Designing a nanobody against the copper chaperone CopZ

How do you grip a helical surface where positive and negative side chains sit side by side? Water already serves those charges well, so a binder has to compensate for covering them while making use of what little nonpolar surface is exposed. That was the problem posed by this site on CopZ, a copper chaperone from Enterococcus hirae. Every structure and binding effect I describe was computed, not measured.

The target sequence was: MKQEFSVKGMSCNHCVARIEEAVGRISGVKKVKVQLKKEKAVVKFDEANVQATEICQAINELGYQAEVI

The starting nanobody was: AVQLQASGGGFVQPGGSLRLSCAASGFRFSFYTIGWFRQAPGKEREFVSAIEGYSGTTYYADSVKGRFTISRDNSKNTVYLQMNSLRAEDTATYYCAATLALRPDRDEKYYYWGQGTQVTVSS

Structure prediction before any mutation:
Amino acid sequence: MKQEFSVKGMSCNHCVARIEEAVGRISGVKKVKVQLKKEKAVVKFDEANVQATEICQAINELGYQAEVI
Amino acid sequence: AVQLQASGGGFVQPGGSLRLSCAASGFRFSFYTIGWFRQAPGKEREFVSAIEGYSGTTYYADSVKGRFTISRDNSKNTVYLQMNSLRAEDTATYYCAATLALRPDRDEKYYYWGQGTQVTVSS
């Protein structure tokens, strides 16, 4: 499954790397790509193993604001 | 595989010093905040100290400020906790843990945990 997320509060390339690291460690996540200028993250994941809400929670715990688009 | 190895514990008299080490592997160490927590028998686990990855910002519980110093060596993937002026109430098992989250004093926010190392402060 491929899902886009709105991610507010990103200010630099460190934010991209942190989000990619935190989301990438989640079981069931296949690929994560963060687009700083577009304020988006695109995540490919196995919805049998992880839900979009869990991905949002992981991003929010870093101090950003994530929503499913 | 992710590993966090805590070491350096031992027996020491009040007023003494110990240096704990937390050696890490299996993750991008320079991105992670490394925190130390401790738990005495019959008590809840409590935050001791943490150090952020690339910023190097340090955090201390009020009970250890001025006595403990946390540092990191990214070339060795290791965090150190220098414990000075030790007291009996510092006796506990000390755990190191790793996170990317913003709240370094919240143990539920830590992703990876090491096994503990025992620190005993007694005359």

Numbering runs sequentially along each chain, not by an antibody scheme, and CDR1 to CDR3 are the nanobody's variable loops. Each trial modified the best design so far, the incumbent. At first that was the starting nanobody, which had no reliable predicted placement on CopZ.

1. Let's talk about Y54->F + Y111->T. The pair was predicted to hurt binding. It removed a hydroxyl from CDR2 and traded a CDR3 ring for a small polar side chain. Neither this variant nor its parent could be placed with confidence, so contacts offered no explanation, and the starting design stayed.

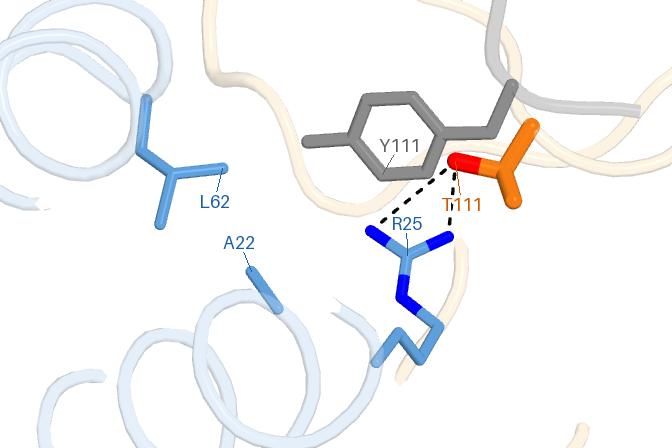
Y111->T is shown near target A22, R25 and L62, with the old side chain gray, the new one orange and target residues blue. Here and below, any dashes link polar atoms that lie close in one sampled model; the description keeps to bonds found in a majority of the models.

2. Computationally, the binder carrying F27->R + R28->N bound less favorably than the incumbent. In effect, CDR1 lost an aromatic ring, gained an amide and had its positive charge moved back one place. The binding geometry remained uncertain, so I could not trace the loss to any interaction.

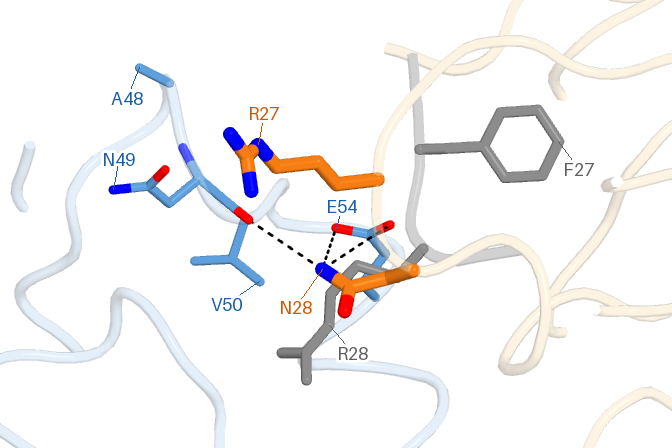
F27->R + R28->N appears with target A48, N49, V50 and E54, the old binder overlaid on the new pose.

3. Versus the incumbent, the F31->Y + Y54->F variant was predicted to be about an equally good binder. One hydroxyl was added in CDR1 and another removed in CDR2, with both rings preserved. These modest changes left the placement unresolved and were not kept.

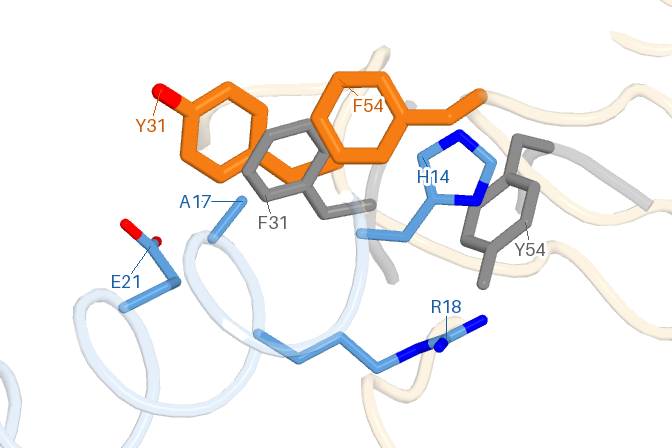
F31->Y + Y54->F is drawn beside target H14, A17, R18 and E21.

4. With F31->Y + Y54->F + Y111->T on the binder, modelled affinity probably decreased relative to the incumbent. Only the threonine distinguished this from trial 3, hinting that it was a liability in this background. With no dependable structure, that remained a hint, and the starting design stayed.

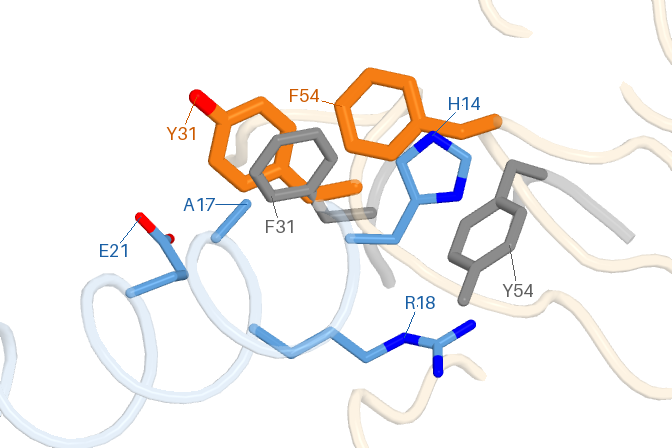
The F31->Y and Y54->F changes are shown with target H14, A17, R18 and E21.

5. Let's talk about E52->D + Y54->F + Y111->T. This set was predicted to help binding and became the incumbent. A defined interface emerged: in CDR2, D52 formed a salt bridge with target R18 and F54 lay against target H14 and R18, while T111 in CDR3 rested on target R25. Trial 1 had tested the other two changes, so E52->D made the difference in this background. Aspartate carries glutamate's charge on a shorter arm, which plausibly suited the distance to the arginine.

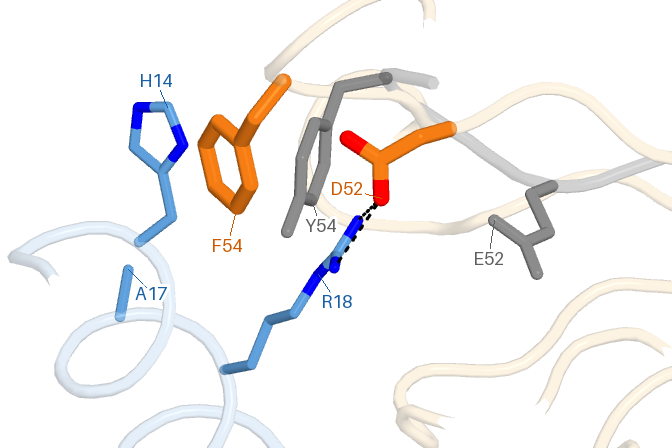
E52->D and Y54->F appear alongside target H14, A17 and R18.

6. Computationally, the binder carrying F31->Y + K109->L bound more favorably than the incumbent, and both changes were carried forward. Like the phenylalanine before it, Y31 in CDR1 covered target A17 and E21 and made a backbone hydrogen bond to target R18. In CDR3, K109 had formed a salt bridge with target E61 and a hydrogen bond to its backbone, whereas leucine only grazed it. Binder Y32 also lost its hydrogen bond to target R25. These contacts did not explain the gain, although exposed polar pairs often contribute little because water competes for them.

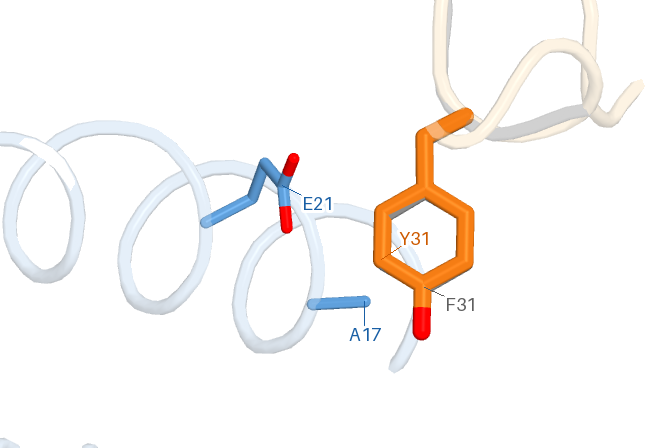
F31->Y is shown next to target A17 and E21.

7. Versus the incumbent, the R28->K + G53->W + A101->N variant was predicted to be a far weaker binder, with no reliable placement. Binder R28 had leaned on target E21 and paired with its charge, G53 had brushed target R18, and A101 had sat against target L62. Tryptophan may have crowded CDR2, or asparagine may have brought polarity to a nonpolar contact, but the trial could not separate the causes.

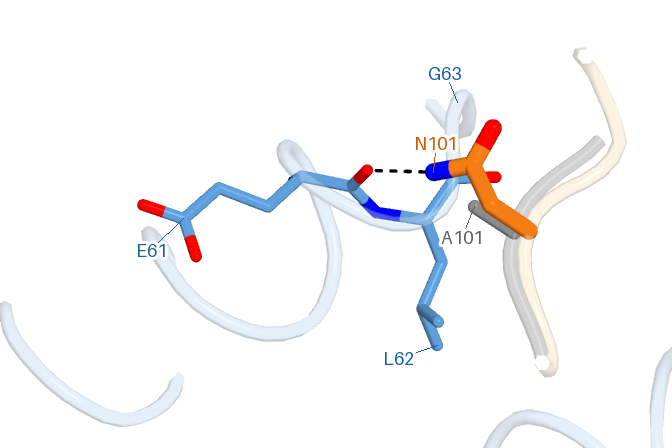
A101->N is drawn with target E61, L62 and G63.

8. With R28->K + Y32->K on the binder, predicted affinity fell sharply, and the placement became uncertain. Both original CDR1 residues had contacted target E21. Lysines might seem natural partners for that glutamate, but they lack the flat surfaces of arginine and tyrosine. The extra positive charge may also have been unwelcome near target R18 and R25.

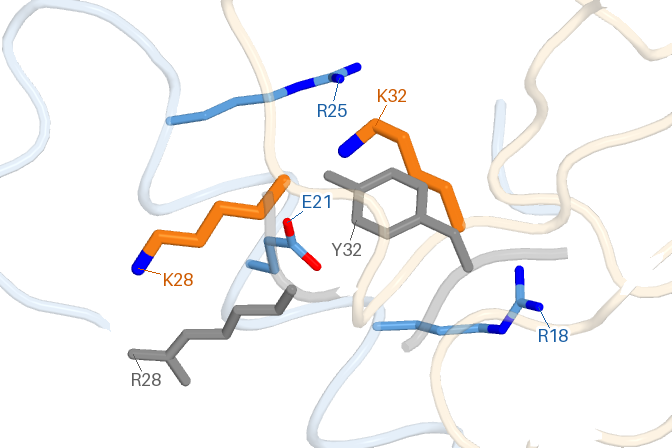
R28->K + Y32->K appears near target R18, E21 and R25.

9. Let's talk about Y31->N + Y112->W. The pair was predicted to hurt binding badly, leaving no trustworthy complex. Asparagine removed the CDR1 ring that had covered target A17 and E21, and tryptophan replaced the CDR3 tyrosine that had hydrogen-bonded to target R25. Either loss could have been responsible.

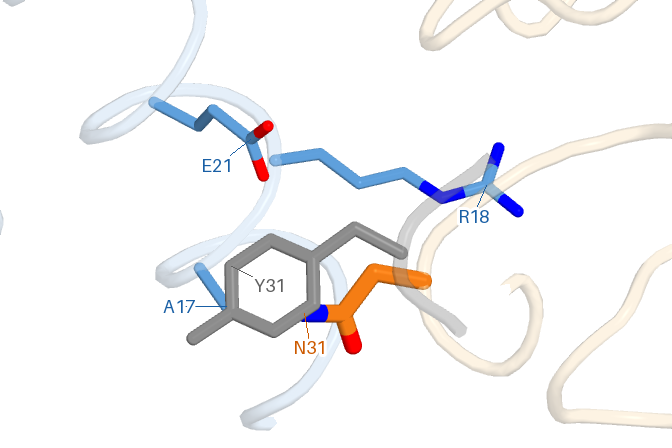
Y31->N is shown beside target A17, R18 and E21.

10. Computationally, the binder carrying S55->D + L102->I + T111->D bound slightly less favorably than the incumbent. Binder position 55 made no lasting contact either way. In CDR3, I102 kept the main-chain hydrogen bond with target L62 and the packing on target G63, but lost leucine's contact with target Y64. D111 packed and formed a salt bridge with target R25, which threonine had only skimmed. Binder Y32 and T33 also gained hydrogen bonds to target R25 and R18, respectively. Perhaps the new polar contacts could not repay the lost packing and the cost of shedding water.

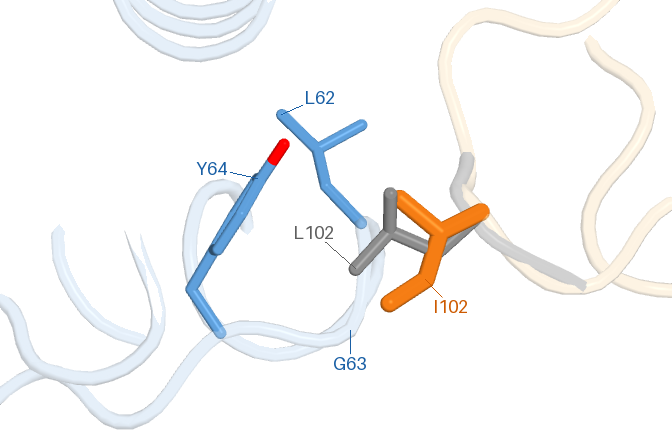
L102->I is drawn against target L62, G63 and Y64.

11. Versus the incumbent, the L102->I + D105->R + T111->D variant was expected to bind about equally well, and it was not adopted. Again I102 held its main-chain bond but missed target Y64, while D111 paired with target R25. Binder Y32 regained its hydrogen bond to that arginine, and F54 reached target A17. The charge reversal at CDR3 position 105 produced no stable contact. Gains and losses may simply have cancelled.

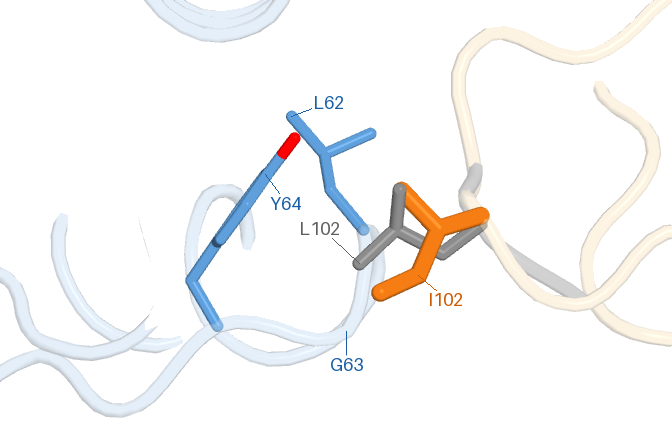
L102->I appears with target L62, G63 and Y64.

12. With Y32->E + L100->W on the binder, computed affinity dropped far below the incumbent's, and no clear binding mode survived. L100 in CDR3 had nestled among target R18, E21 and A22, where tryptophan was plausibly too large. Glutamate, meanwhile, put a negative charge where the Y32 ring had touched target E21. Crowding, repulsion or both could have done the damage.

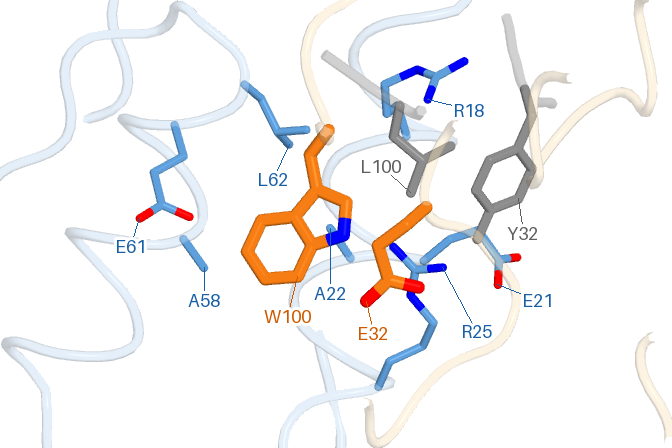
Y32->E + L100->W is shown among target residues including R18, E21, A22, R25 and L62.

13. Let's talk about L102->I + D105->L + T111->D. Together they were predicted to hurt binding. This time I102 retained target Y64, so losing that contact could not be a general explanation for the isoleucine variants. D111 again paired with target R25, binder F54 reached target A17, and binder Y32 exchanged its packing on target E21 for a hydrogen bond to R25. Only position 105 differed from trial 11, so leucine seemed less suitable there than arginine, though neither steadily touched CopZ.

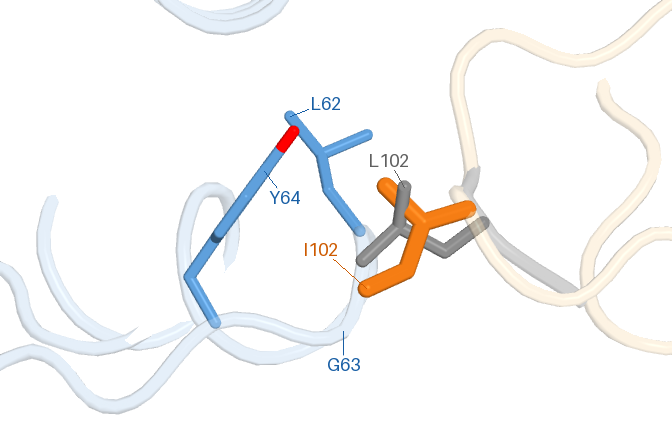
L102->I is seen beside target L62, G63 and Y64.

14. Computationally, the binder carrying I34->M + P104->V bound more favorably than the incumbent and replaced it. Neither position made a persistent target contact before or after, so the interface gave no direct explanation. Methionine may have adjusted the packing beneath CDR1, or removing proline's constraint may have let CDR3 settle differently. Neither change was tested alone.

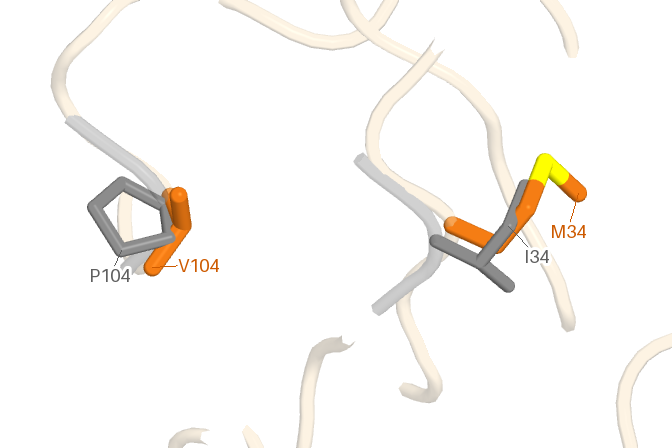
I34->M + P104->V is shown with no target residue close enough to draw.

15. Versus the incumbent, the R28->H + Y32->H + L100->Y variant was predicted to be much the weaker binder, and its position on CopZ was unclear. All three original residues had engaged target E21. Histidine, shorter and mostly neutral, would be a poor substitute in the R28 salt bridge and offers less surface than Y32. Tyrosine at 100, like tryptophan earlier, may have overfilled leucine's space.

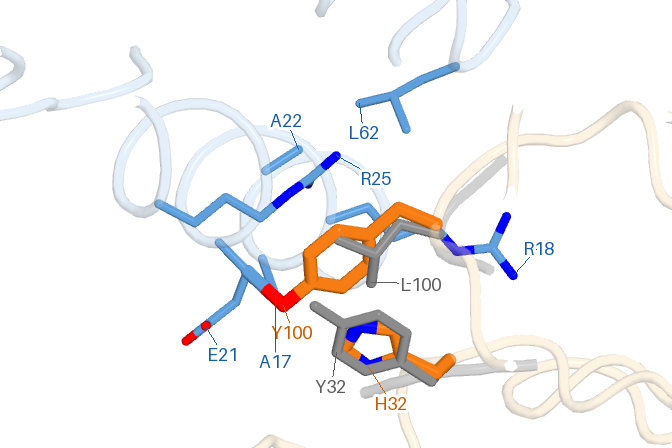
Y32->H and L100->Y appear with target residues including R18, E21, A22 and R25.

16. With G53->Q + F54->D + A101->M on the binder, expected affinity decreased greatly, and the complex lost definition. Aspartate removed the CDR2 ring lying on target H14 and R18, and any attraction to that arginine evidently did not rescue the variant. Binder positions 53 and 101 both grew, as in trial 7, suggesting limited room near target R18 or L62.

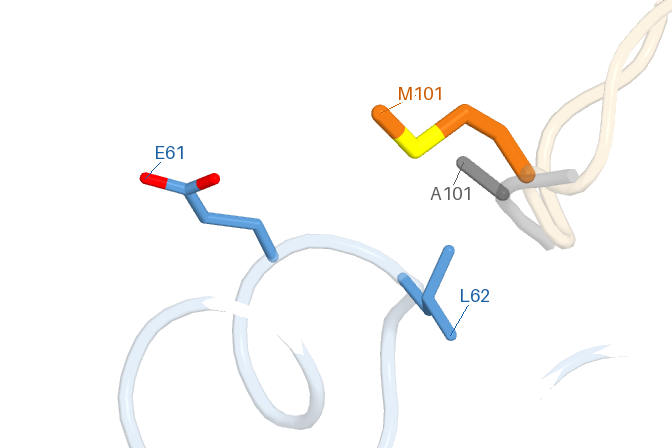
A101->M is drawn near target E61 and L62.

17. Let's talk about F54->Y + T111->D. The combination was predicted to weaken binding. Y54 still lay against target H14 and R18, D111 turned a glancing contact with target R25 into a salt bridge, and binder T33 gained a hydrogen bond to target R18. The contacts did not account for the decline, though partly burying a hydroxyl or a carboxylate may have carried a cost.

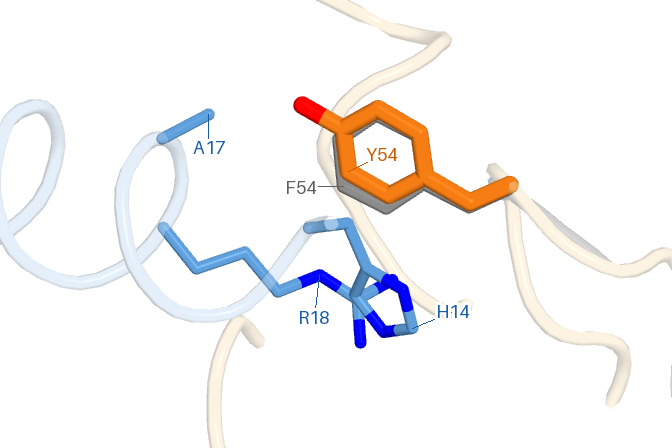
F54->Y is shown with target H14, A17 and R18.

18. Computationally, the binder carrying T33->D + D52->Q + A101->F bound far less favorably than the incumbent and could not be placed reliably. Glutamine removed the charge that had paired with target R18. A new carboxylate at binder position 33, previously at that arginine's fringe, did not save the design. Phenylalanine may also have been too bulky where alanine had met target L62.

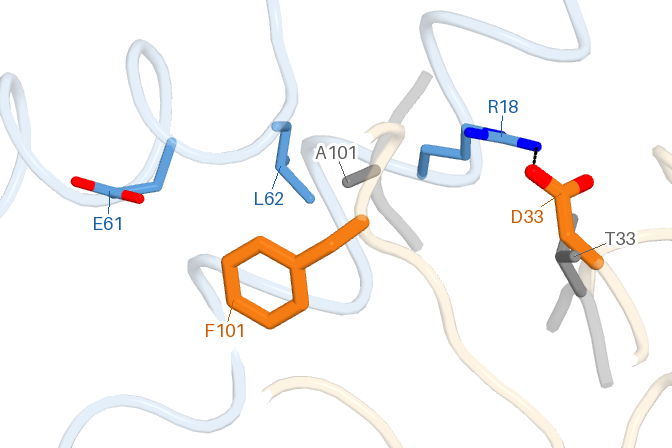
T33->D and A101->F appear beside target R18, E61 and L62.

19. Versus the incumbent, the Y31->F + L100->G + L109->G variant was predicted to bind far more weakly, with no convincing placement. F31 had earlier made the same contacts as tyrosine, and L109 had scarcely reached target E61. My main suspect was therefore the loss of L100's packing on target R18, E21 and A22, although two new glycines could also have loosened CDR3.

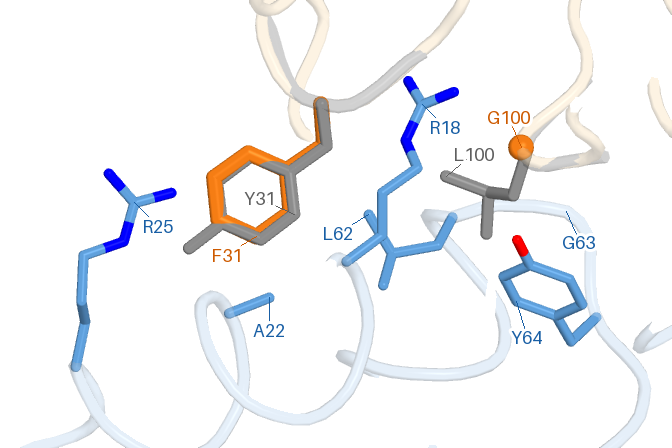
Y31->F and L100->G are shown with target residues including R18, A22, R25 and L62, the old binder overlaid on the new pose.

The best design overall came from trial 14 and carried F31->Y + I34->M + E52->D + Y54->F + P104->V + K109->L + Y111->T. It was predicted to bind far better than the start, with moderate confidence in its interface.

Its sequence was: AVQLQASGGGFVQPGGSLRLSCAASGFRFSYYTMGWFRQAPGKEREFVSAIDGFSGTTYYADSVKGRFTISRDNSKNTVYLQMNSLRAEDTATYYCAATLALRVDRDELYTYWGQGTQVTVSS

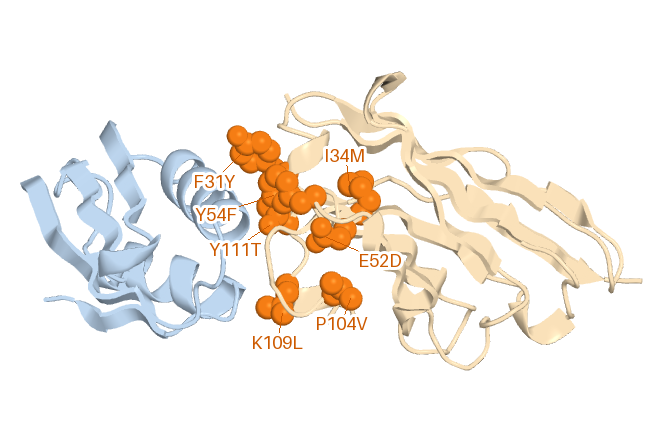
The final complex is shown with the target pale blue, the binder pale orange and side chains that differ from the start as orange spheres.

So what did this target want? Around target R18, the predictions favored a short acidic side chain at binder position 52, the best-isolated gain, with phenylalanine at 54 covering target H14 and R18. Around target E21, they favored keeping binder R28 for the salt bridge and aromatic rings at 31 and 32 for packing. In CDR3, they favored a medium-sized nonpolar L100 against the helix, a small A101 against target L62, and L102 bonding to that residue's backbone while covering target G63 and Y64. Away from the target, binder M34 and V104 were favored as a pair.

The predictions disfavored variants that enlarged binder positions 53 and 101, greatly enlarged or shrank 100, or replaced the rings at 31, 32 or 54 with polar or charged side chains, though all these warnings came from combined changes. Nor did they reward salt bridges for their own sake: no variant pairing binder D111 with target R25 beat the incumbent, while one that gave up the bridge to target E61 did.